Engineer: The starting design is a nanobody against a ClpA/ClpB-like protein from Actinomycetota, possibly one domain of it.

Target: MFERFTDRARRVVVLAQEQARQMNHNYIGTEHILLGLIAEGEGIAAQVLHDLEIELTAMRADVEQIIGRGKQEPAGYIPFTPRAKKVLEMSHMEAVQLGHSYIGTEHVLLGLVIEHEGVGAQVLERRGAALEDLRARILARLGQRPTVSDEAAGPAQAVIHSLEEENRLLRKEIDRLRRILAYPPLDGQLSDRRLPGESGHE

Starting design: QVQLQESGGGLVQPGGSLRLSCIASGRTFSLNEMGWFRQVPGKERTFVSGIDLGGGYTYYVNSVKGRFTISRDRAKNTVYLQMNSLKPEDTAVYYCAAAEEFFDYDYWGQGTQVTVSS

The predicted pose of the binder on its target:
Amino acid sequence: MFERFTDRARRVVVLAQEQARQMNHNYIGTEHILLGLIAEGEGIAAQVLHDLEIELTAMRADVEQIIGRGKQEPAGYIPFTPRAKKVLEMSHMEAVQLGHSYIGTEHVLLGLVIEHEGVGAQVLERRGAALEDLRARILARLGQRPTVSDEAAGPAQAVIHSLEEENRLLRKEIDRLRRILAYPPLDGQLSDRRLPGESGHE
Amino acid sequence: QVQLQESGGGLVQPGGSLRLSCIASGRTFSLNEMGWFRQVPGKERTFVSGIDLGGGYTYYVNSVKGRFTISRDRAKNTVYLQMNSLKPEDTAVYYCAAAEEFFDYDYWGQGTQVTVSS
């Protein structure tokens, strides 16, 4: 899930867990992803949110008013909710639609607004953050150049990722056609896959 | 697929220091995260500290912030936990853990005992 994430987008994920832990929540919701985006502070998403006067302290207060705090710090790891996972999946889809080879903080922010039903999206919408306004602000900042590596994609990288995505879709279609023809996937002959004991692919 | 081996545990006086090591082997390129958990007998295992293996970002539970430092040696596939200002409450079995998906730890070491007592 996180292979294409920039270092800043990966930091947002870690900071989302830290925000949930600080609030004594045993889950990472869309609200914690939003707080992680603000706490990261330097990527395109943070810049856009700062332009909208969205600050961490005020936003944490809004989130706490809606969902409260937990009673004690979670003992184990803190899992994502199904809705938060959907936000991360939509972030990938948004990066593909924009022709980007990476998933940056801007794509995580767009995924949050596109999903729109979680607490994170609700708080953003109260602050006037409509999807098309956010997309326009993000695209404008990508065109400026003052930003660090997770905001930039060269034309060659965009083409490479478009070709990789086309390849993935073609492989998926090949597998679908193989099922229709009642053949199992035959990866062993071409990719040198050996044994059913090794999960049956390769 | 991934094997983890801890070392560096032992007996130490309050206020003392220990450094734990965890060597990862096998399919380590698939890991996004490594971390440390601890367990007191009769209680569930609890998170202590983690490191993002991609960006190198570190994070800690509140009870160890400022006292514990997680770090890595990429070349050796090794993660360290430097534990300073140790307290009797830090006495536990410490486990190294690794994850292919953030916060979804599937790989575990066998643990190393840390005992803080006078």
């Amino acid at each position: 899930m996180f292979e294409r994430f920039t270092d800043r987008a990966r930091r947002v994920v870690v900071l989302a867990q830290e925000q949930a832990r600080q609030m004594n929540h045993n889950y990472i919701g869309t609200e914690h992803i939003l707080l992680g985006l603000i706490a990261e502070g330097e990527g395109i998403a943070a810049q856009v949110l700062h332009d909208l006067e969205i600050e961490l302290t005020a936003m944490r207060a809004d989130v706490e008013q809606i969902i409260g705090r937990g009673k004690q710090e979670p003992a184990g790891y803190i899992p994502f909710t199904p809705r938060a996972k959907k936000v991360l999946e939509m972030s990938h889809m948004e990066a593909v639609q924009l022709g980007h080879s990476y998933i940056g903080t801007e794509h995580v922010l767009l995924g949050l607004v596109i999903e729109h039903e979680g607490v994170g999206a609700q708080v953003l919408e109260r602050r006037g953050a409509a999807l098309e306004d956010l997309r326009a602000r993000i695209l404008a900042r990508l065109g400026q150049r003052p930003t660090v590596s997770d905001e930039a994609a060269g034309p060659a990288q965009a083409v490479i990722h478009s070709l990789e995505e086309e390849n993935r879709l073609l492989r998926k279609e090949i597998d679908r056609l193989r099922r229709i023809l009642a053949y199992p996937p035959l990866d062993g002959q071409l990719s040198d896959r050996r044994l059913p004991g090794e999960s049956g692919h390769e | 697929q991934v094997q983890l081996q801890e070392s560096g545990g032992g007996l130490v006086q309050p206020g003392g220091s220990l450094r734990l090591s965890c060597i990862a082997s096998g399919r380590t390129f698939s890991l996004n995260e490594m971390g440390w958990f601890r367990q007191v007998p009769g209680k569930e295992r609890t998170f202590v500290s983690g490191i993002d293996l991609g960006g190198g970002y570190t994070y800690y539970v509140n009870s160890v912030k400022g006292r514990f430092t997680i770090s890595r040696d990429r070349a050796k596939n090794t993660v360290y936990l430097q534990m300073n200002s140790l307290k009797p409450e830090d006495t536990a079995v410490y486990y190294c853990a690794a994850a292919e998906e953030f916060f979804d730890y599937d790989y575990w070491g066998q643990g190393t005992q840390v005992t803080v007592s006078s």

How does it sit?

Analyst: Every structure and outcome here is a model's prediction, not a measurement. Numbering runs sequentially along each chain, with no antibody scheme.

The binder covers a target helix and neighbouring loops. In CDR3, Phe102 rests against target Phe2, Arg10 and Val13, and Phe103 against target Val13, Val14, Gln17, Ile28 and Phe80. In CDR2, Asp52 forms a salt bridge with target Arg10, while Tyr57 and Tyr59 lie along the helix. The framework reaches target Arg21, Glu73 and Ala75.

Engineer: Each replacement is in the binder, and the parent sequence is the best design so far. Claim: tyrosine in place of Asp52, with leucine in place of Gly54, improves predicted binding. Agree or disagree?

Analyst: Disagree; predicted binding is far worse, with no reliable pose. The salt bridge to target Arg10 is no longer possible, and Gly54 only grazes target Asp7 and Arg10. The added bulk may crowd CDR2.

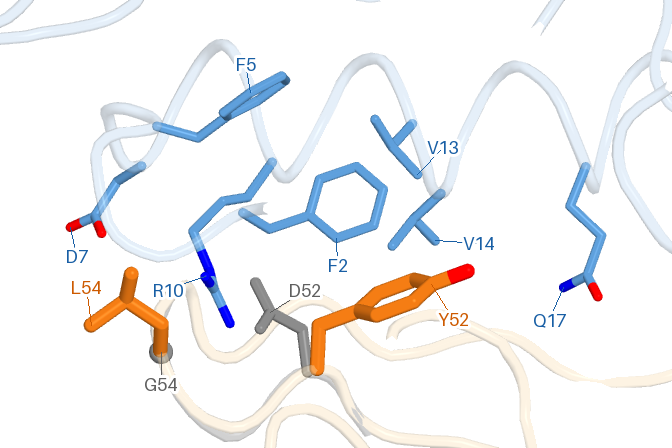
Tyr52 and Leu54 near target Asp7, Arg10 and Val14, with old side chains gray, new ones orange and target residues blue. These views use one predicted model apiece and draw its polar contacts as dashes; the text follows the consensus of the predictions, so the two can differ.

Engineer: How do aspartate in place of Gly55, phenylalanine in place of Tyr57 and leucine in place of Phe102 alter the interaction?

Analyst: The predicted interaction is greatly diminished. In the parent, Gly55 skims target Asp7 and Arg10, Tyr57 meets target Arg11, and Phe102 covers the patch around target Phe2. The variant has no dependable placement to reveal the cause.

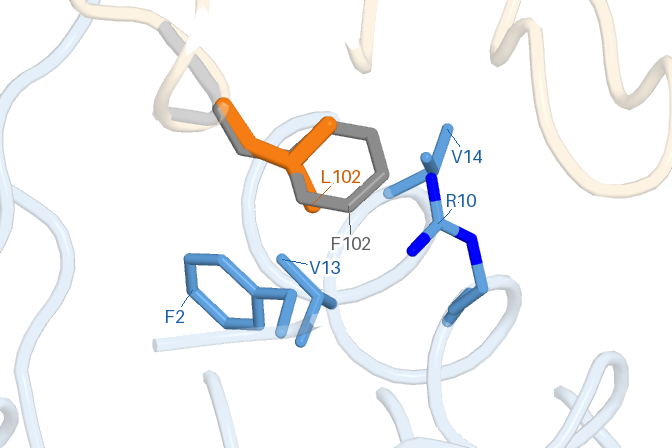
Leucine in place of Phe102, beside target Phe2, Arg10 and Val13.

Engineer: Is binding impaired by asparagine in place of Glu33 with leucine in place of Phe102?

Analyst: Yes, severely, in the prediction, and the pose is uncertain. Glu33, in CDR1, has no lasting target contact, so the smaller side chain at 102 is the likelier suspect, at least in this parent.

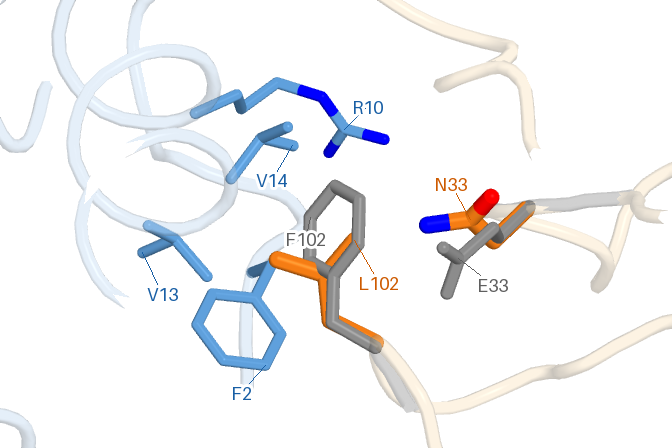
Asn33 and Leu102, with target Phe2, Arg10 and Val13.

Engineer: Do leucine in place of Asp52, aspartate in place of Gly55 and leucine in place of Phe102 reduce affinity?

Analyst: No, predicted affinity increases, and this becomes the parent sequence. The binder shifts. Leu52 trades the salt bridge to target Arg10 for packing against target Arg11 and Val14. Asp55 pairs with target Arg11 and touches Asp7. Leu102 keeps the phenylalanine's partners and adds target Val14, while Tyr57 gains a hydrogen bond to target Glu18. Phe47 loses target Arg21, and Phe103 loses target Ile28.

Asp55 and Leu102 also appear together in a much poorer variant that retains Asp52, so their value may depend on a hydrophobic residue at 52.

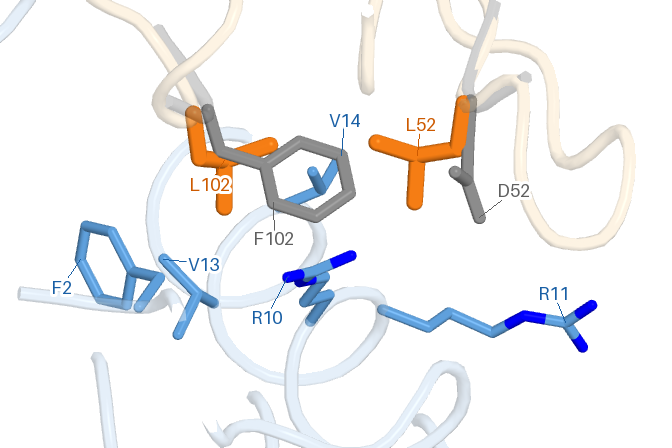
Leu52 and Leu102 among target Phe2, Arg10, Arg11 and Val14.

Engineer: Would serine in place of Asn32, aspartate in place of Gly54 and tyrosine in place of Phe103 tighten or loosen the grip?

Analyst: Loosen it considerably, by prediction, leaving no trustworthy pose. Asn32 hydrogen-bonds to target Arg10, which serine may not reach. Asp54 could repel target Asp7, and Tyr103 brings a hydroxyl to a largely nonpolar patch. Any of these could contribute.

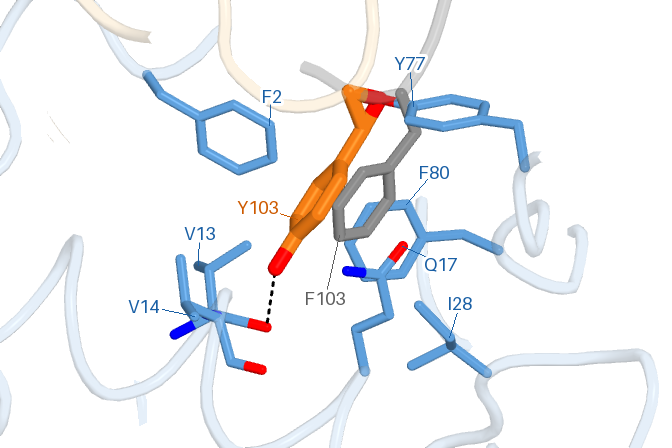
Tyrosine in place of Phe103, near target Val13, Ile28 and Phe80.

Engineer: Claim: tyrosine in place of Phe29, glutamate in place of Asn32 and lysine in place of Asp55 make a better binder. Agree or disagree?

Analyst: Disagree; it is predicted to bind far worse and has no convincing placement. Phe29 makes no regular contact, but Asn32 bonds to target Arg10. Lys55 turns a salt bridge with target Arg11 into a meeting of positive charges, a plausible cause.

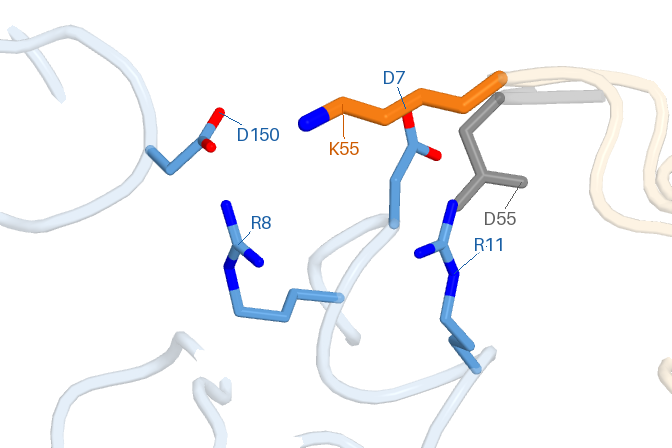
Lysine in place of Asp55, near target Asp7, Arg8 and Arg11.

Engineer: What do glutamate in place of Leu52, lysine in place of Gly54 and arginine in place of Tyr105 do to the interaction?

Analyst: The modelled interaction is sharply diminished, with the pose unresolved. Glu52 puts charge where leucine meets target Val14 and Arg11, and Lys54 adds positive charge near the target's arginines. Both look unfavourable, whereas Tyr105 has no stable contact to lose in this parent.

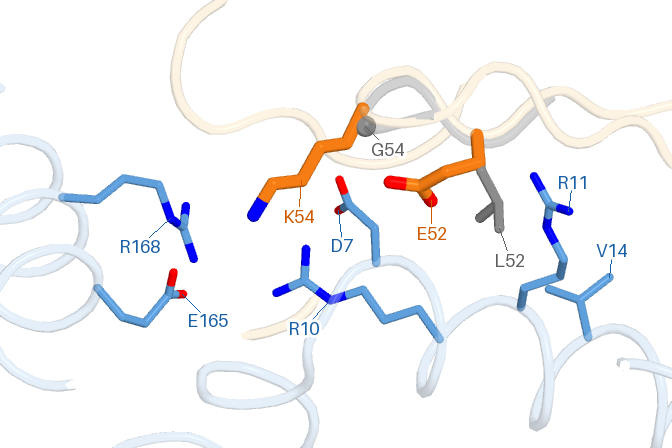
Glu52 and Lys54 near target Asp7, Arg10, Arg11 and Val14.

Engineer: Is binding impaired by phenylalanine in place of Tyr57 with tryptophan in place of Tyr105?

Analyst: Not at all; predicted binding is enhanced, and both replacements enter the parent sequence. Phe57 gives up the hydrogen bond to target Glu18, keeps Arg11 and Val14, and adds Leu15. As the pose adjusts, Phe47 regains target Arg21. A nonpolar ring plausibly suits that stretch of helix, though Trp105, with no consistent contact, could help indirectly.

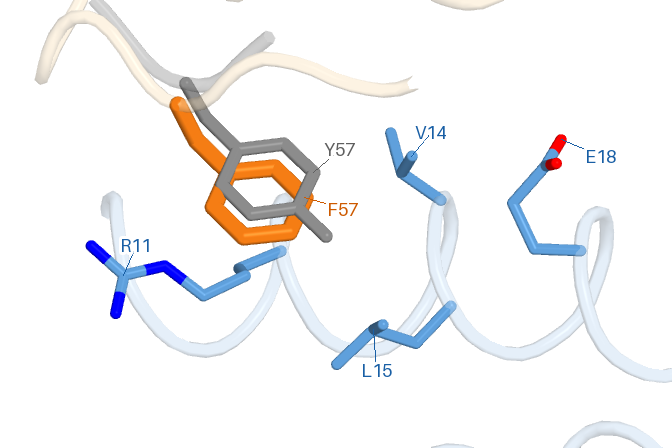
Phenylalanine in place of Tyr57, beside target Arg11, Val14, Leu15 and Glu18.

Engineer: Does asparagine in place of Glu33, with aspartate in place of Gly56, reduce affinity?

Analyst: No, predicted affinity seems steady, and the parent stays. The pose moves, but neither position holds a target contact before or after, which may explain the tolerance.

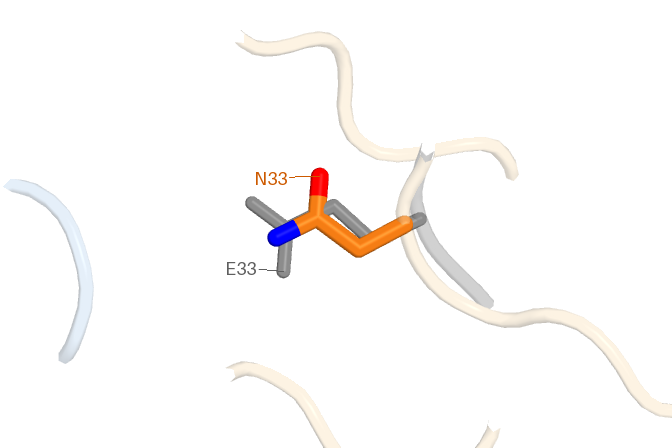
Asparagine in place of Glu33, with no target residue close enough to draw.

Engineer: Would methionine in place of Phe57, serine in place of Tyr59 and threonine in place of Glu101 tighten or loosen the grip?

Analyst: The model has it loosening greatly. In a shifted pose, Met57 keeps the ring's partners. But Ser59 only brushes target Val14, where tyrosine lies against Val14 and Glu18. Thr101 touches target Phe2 without glutamate's hydrogen bonds to the backbone of target Met1 and Phe2. Those losses probably matter most.

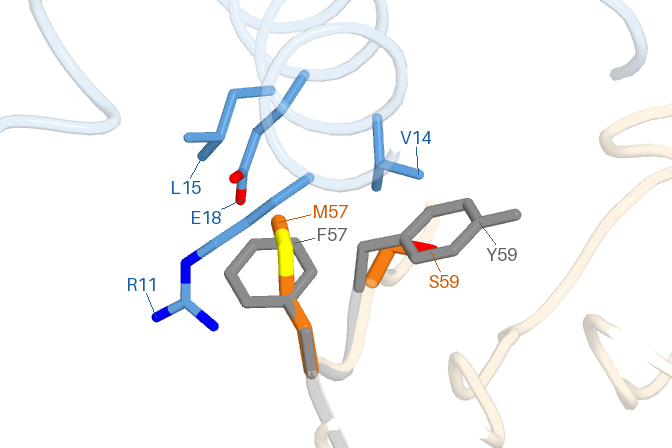
Met57 and Ser59 along target Arg11, Val14, Leu15 and Glu18.

Engineer: Claim: phenylalanine in place of Leu52, leucine in place of Asp55 and leucine in place of Phe103 improve binding. Agree or disagree?

Analyst: Disagree; computed binding is far worse, and no pose is credible. Leu55 cannot pair with target Arg11, Phe52 may crowd target Val14, and Leu103 may fit the patch around target Phe80 poorly. Hydrophobicity alone appears insufficient.

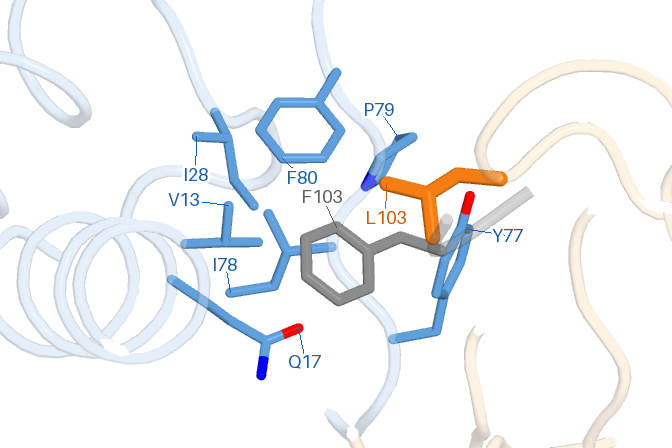
Leucine in place of Phe103, near target Val13, Gln17 and Phe80.

Engineer: How do asparagine in place of Gly26, tyrosine in place of Phe57 and tryptophan in place of Leu102 alter the interaction?

Analyst: It is greatly diminished in the prediction, with no settled pose. Gly26 lies outside the interface, and an earlier parent accommodates Tyr57. That suggests tryptophan is too bulky for the space by target Phe2, Arg10 and Val13, though nothing isolates it.

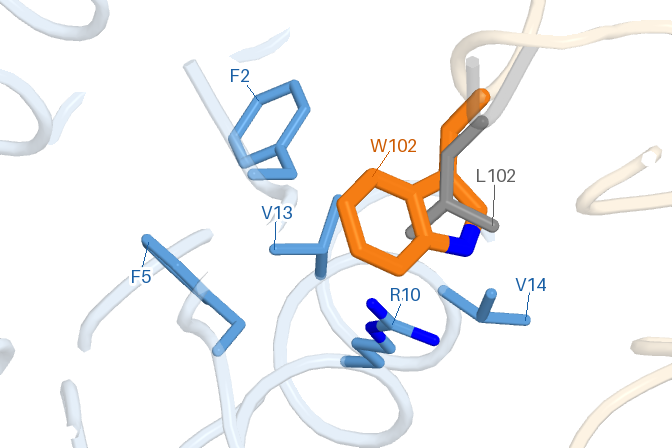
Tryptophan in place of Leu102, near target Phe2, Arg10 and Val13.

Engineer: Is binding impaired by proline in place of Phe57, methionine in place of Leu102 and leucine in place of Phe103?

Analyst: Yes, predicted binding is badly impaired, and the placement is doubtful. Proline removes the ring beside target Leu15 and may distort CDR2, while both CDR3 residues around target Val13 change shape. Their effects cannot be separated.

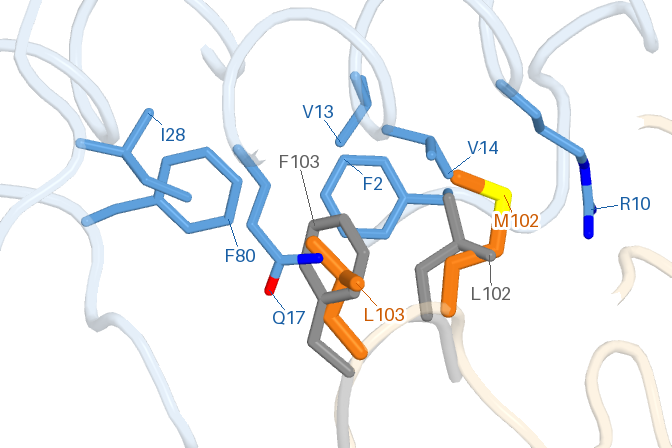
Met102 and Leu103 near target Phe2, Val13 and Phe80.

Engineer: Do glycine in place of Phe29, isoleucine in place of Phe103 and glycine in place of Asp106 reduce affinity?

Analyst: No, predicted affinity increases greatly, and this is the new parent sequence. Ile103 keeps target Val14, Gln17 and Phe80 but releases Val13 and Tyr77. The framework resettles: Phe37 meets target Gly76, Glu44 meets target Ala75, and Phe47 meets target Glu18. Thr46's contact and Phe47's backbone hydrogen bond with target Ala75 disappear, as does Val61's contact with target Arg21.

Neither position 29 nor 106 steadily touches the target, before or after. Compact isoleucine and more flexible loops may permit a better seating, but the contacts do not single out a cause.

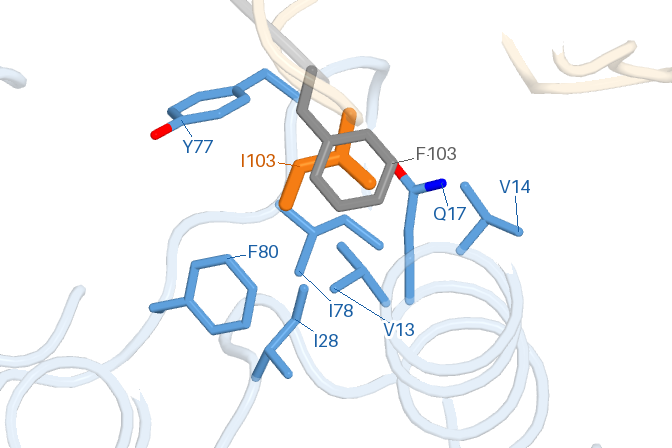
Isoleucine in place of Phe103, beside target Val14, Gln17 and Phe80.

Engineer: Would tyrosine in place of Leu52, lysine in place of Phe57 and threonine in place of Ile103 tighten or loosen the grip?

Analyst: It is expected to loosen drastically, without a reliable pose. All three parent residues lie against target Val14, and each replacement adds polarity there. Lys57 might also repel target Arg11.

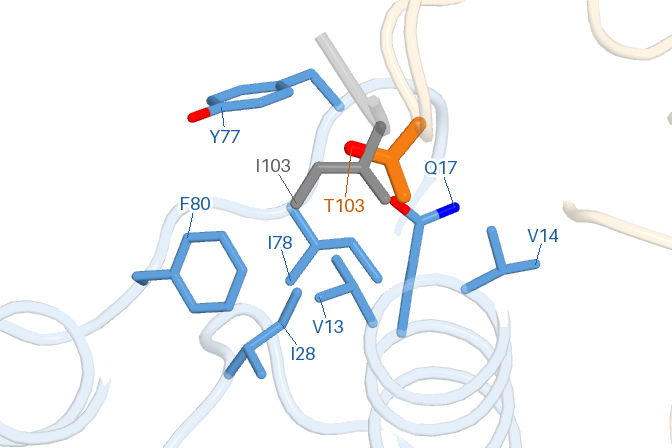
Threonine in place of Ile103, near target Val14, Gln17 and Phe80.

Engineer: Claim: aspartate in place of Leu52, glycine in place of Asp55 and aspartate in place of Gly106 make a better binder. Agree or disagree?

Analyst: Disagree; predicted binding is far worse, with no secure placement. These reversions remove leucine's packing on target Arg10, Arg11 and Val14, and the salt bridge to target Arg11. That bridge may be worth Asp55's closeness to the like charge of target Asp7, though restoring Asp106 could also hurt.

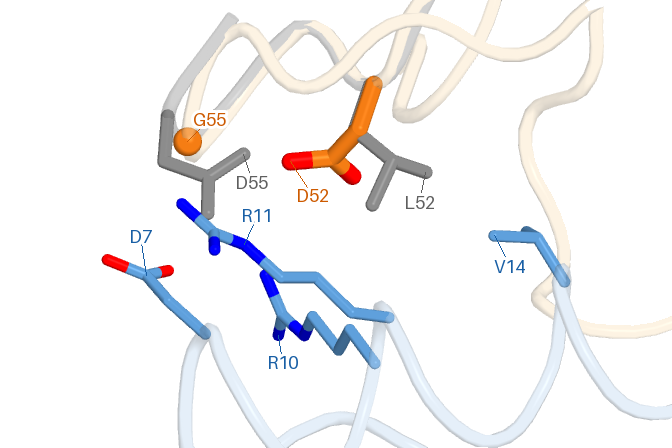
Asp52 and Gly55 near target Asp7, Arg10, Arg11 and Val14.

Engineer: How do methionine in place of Leu52, isoleucine in place of Phe57 and serine in place of Glu101 alter the interaction?

Analyst: The computed interaction is greatly diminished and the pose indeterminate. Serine probably cannot reach the backbone of target Met1 as glutamate does, and the other replacements, though hydrophobic, reshape the surface facing target Arg11 and Val14.

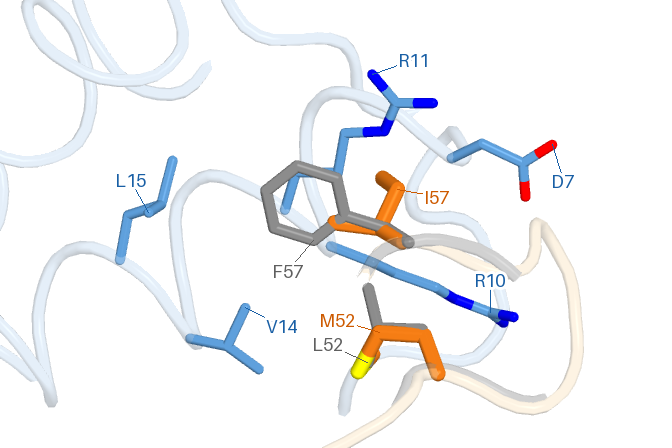
Met52 and Ile57 near target Arg11, Val14 and Leu15.

Engineer: Which design is best overall?

Analyst: The one carrying Gly29, Leu52, Asp55, Phe57, Leu102, Ile103, Trp105 and Gly106. It is predicted to bind far better than the start, with a confidently modelled interface.

Final design: QVQLQESGGGLVQPGGSLRLSCIASGRTGSLNEMGWFRQVPGKERTFVSGILLGDGFTYYVNSVKGRFTISRDRAKNTVYLQMNSLKPEDTAVYYCAAAEELIDWGYWGQGTQVTVSS

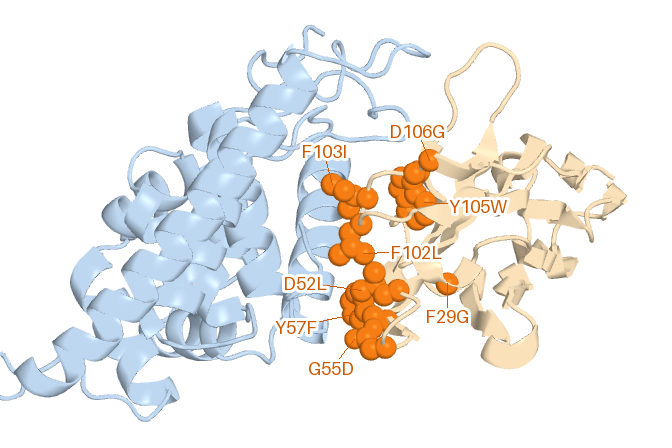
The final complex, target pale blue and binder pale orange, with side chains that differ from the start as orange spheres.

Engineer: What does this target want from a binder?

Analyst: The predictions favor closely fitted nonpolar side chains around target Val14: the binder's Leu52 and Phe57 in CDR2, with Leu102 reaching target Phe2 and Ile103 reaching target Phe80. They favor aspartate at 55 for target Arg11, tyrosine at 59 for target Val14 and Glu18, and glutamate at 101 for the target's N-terminal backbone. Framework contacts around target Arg21 and Ala75 complete the interface.

They disfavor variants with charged or aromatic residues at 52, positive charge near the target's arginines, a side chain at 54, tryptophan at 102, hydroxyls at 103, or short residues at 59 and 101. Because replacements always come in groups, these preferences are inferences, and a residue's value can change with its neighbours.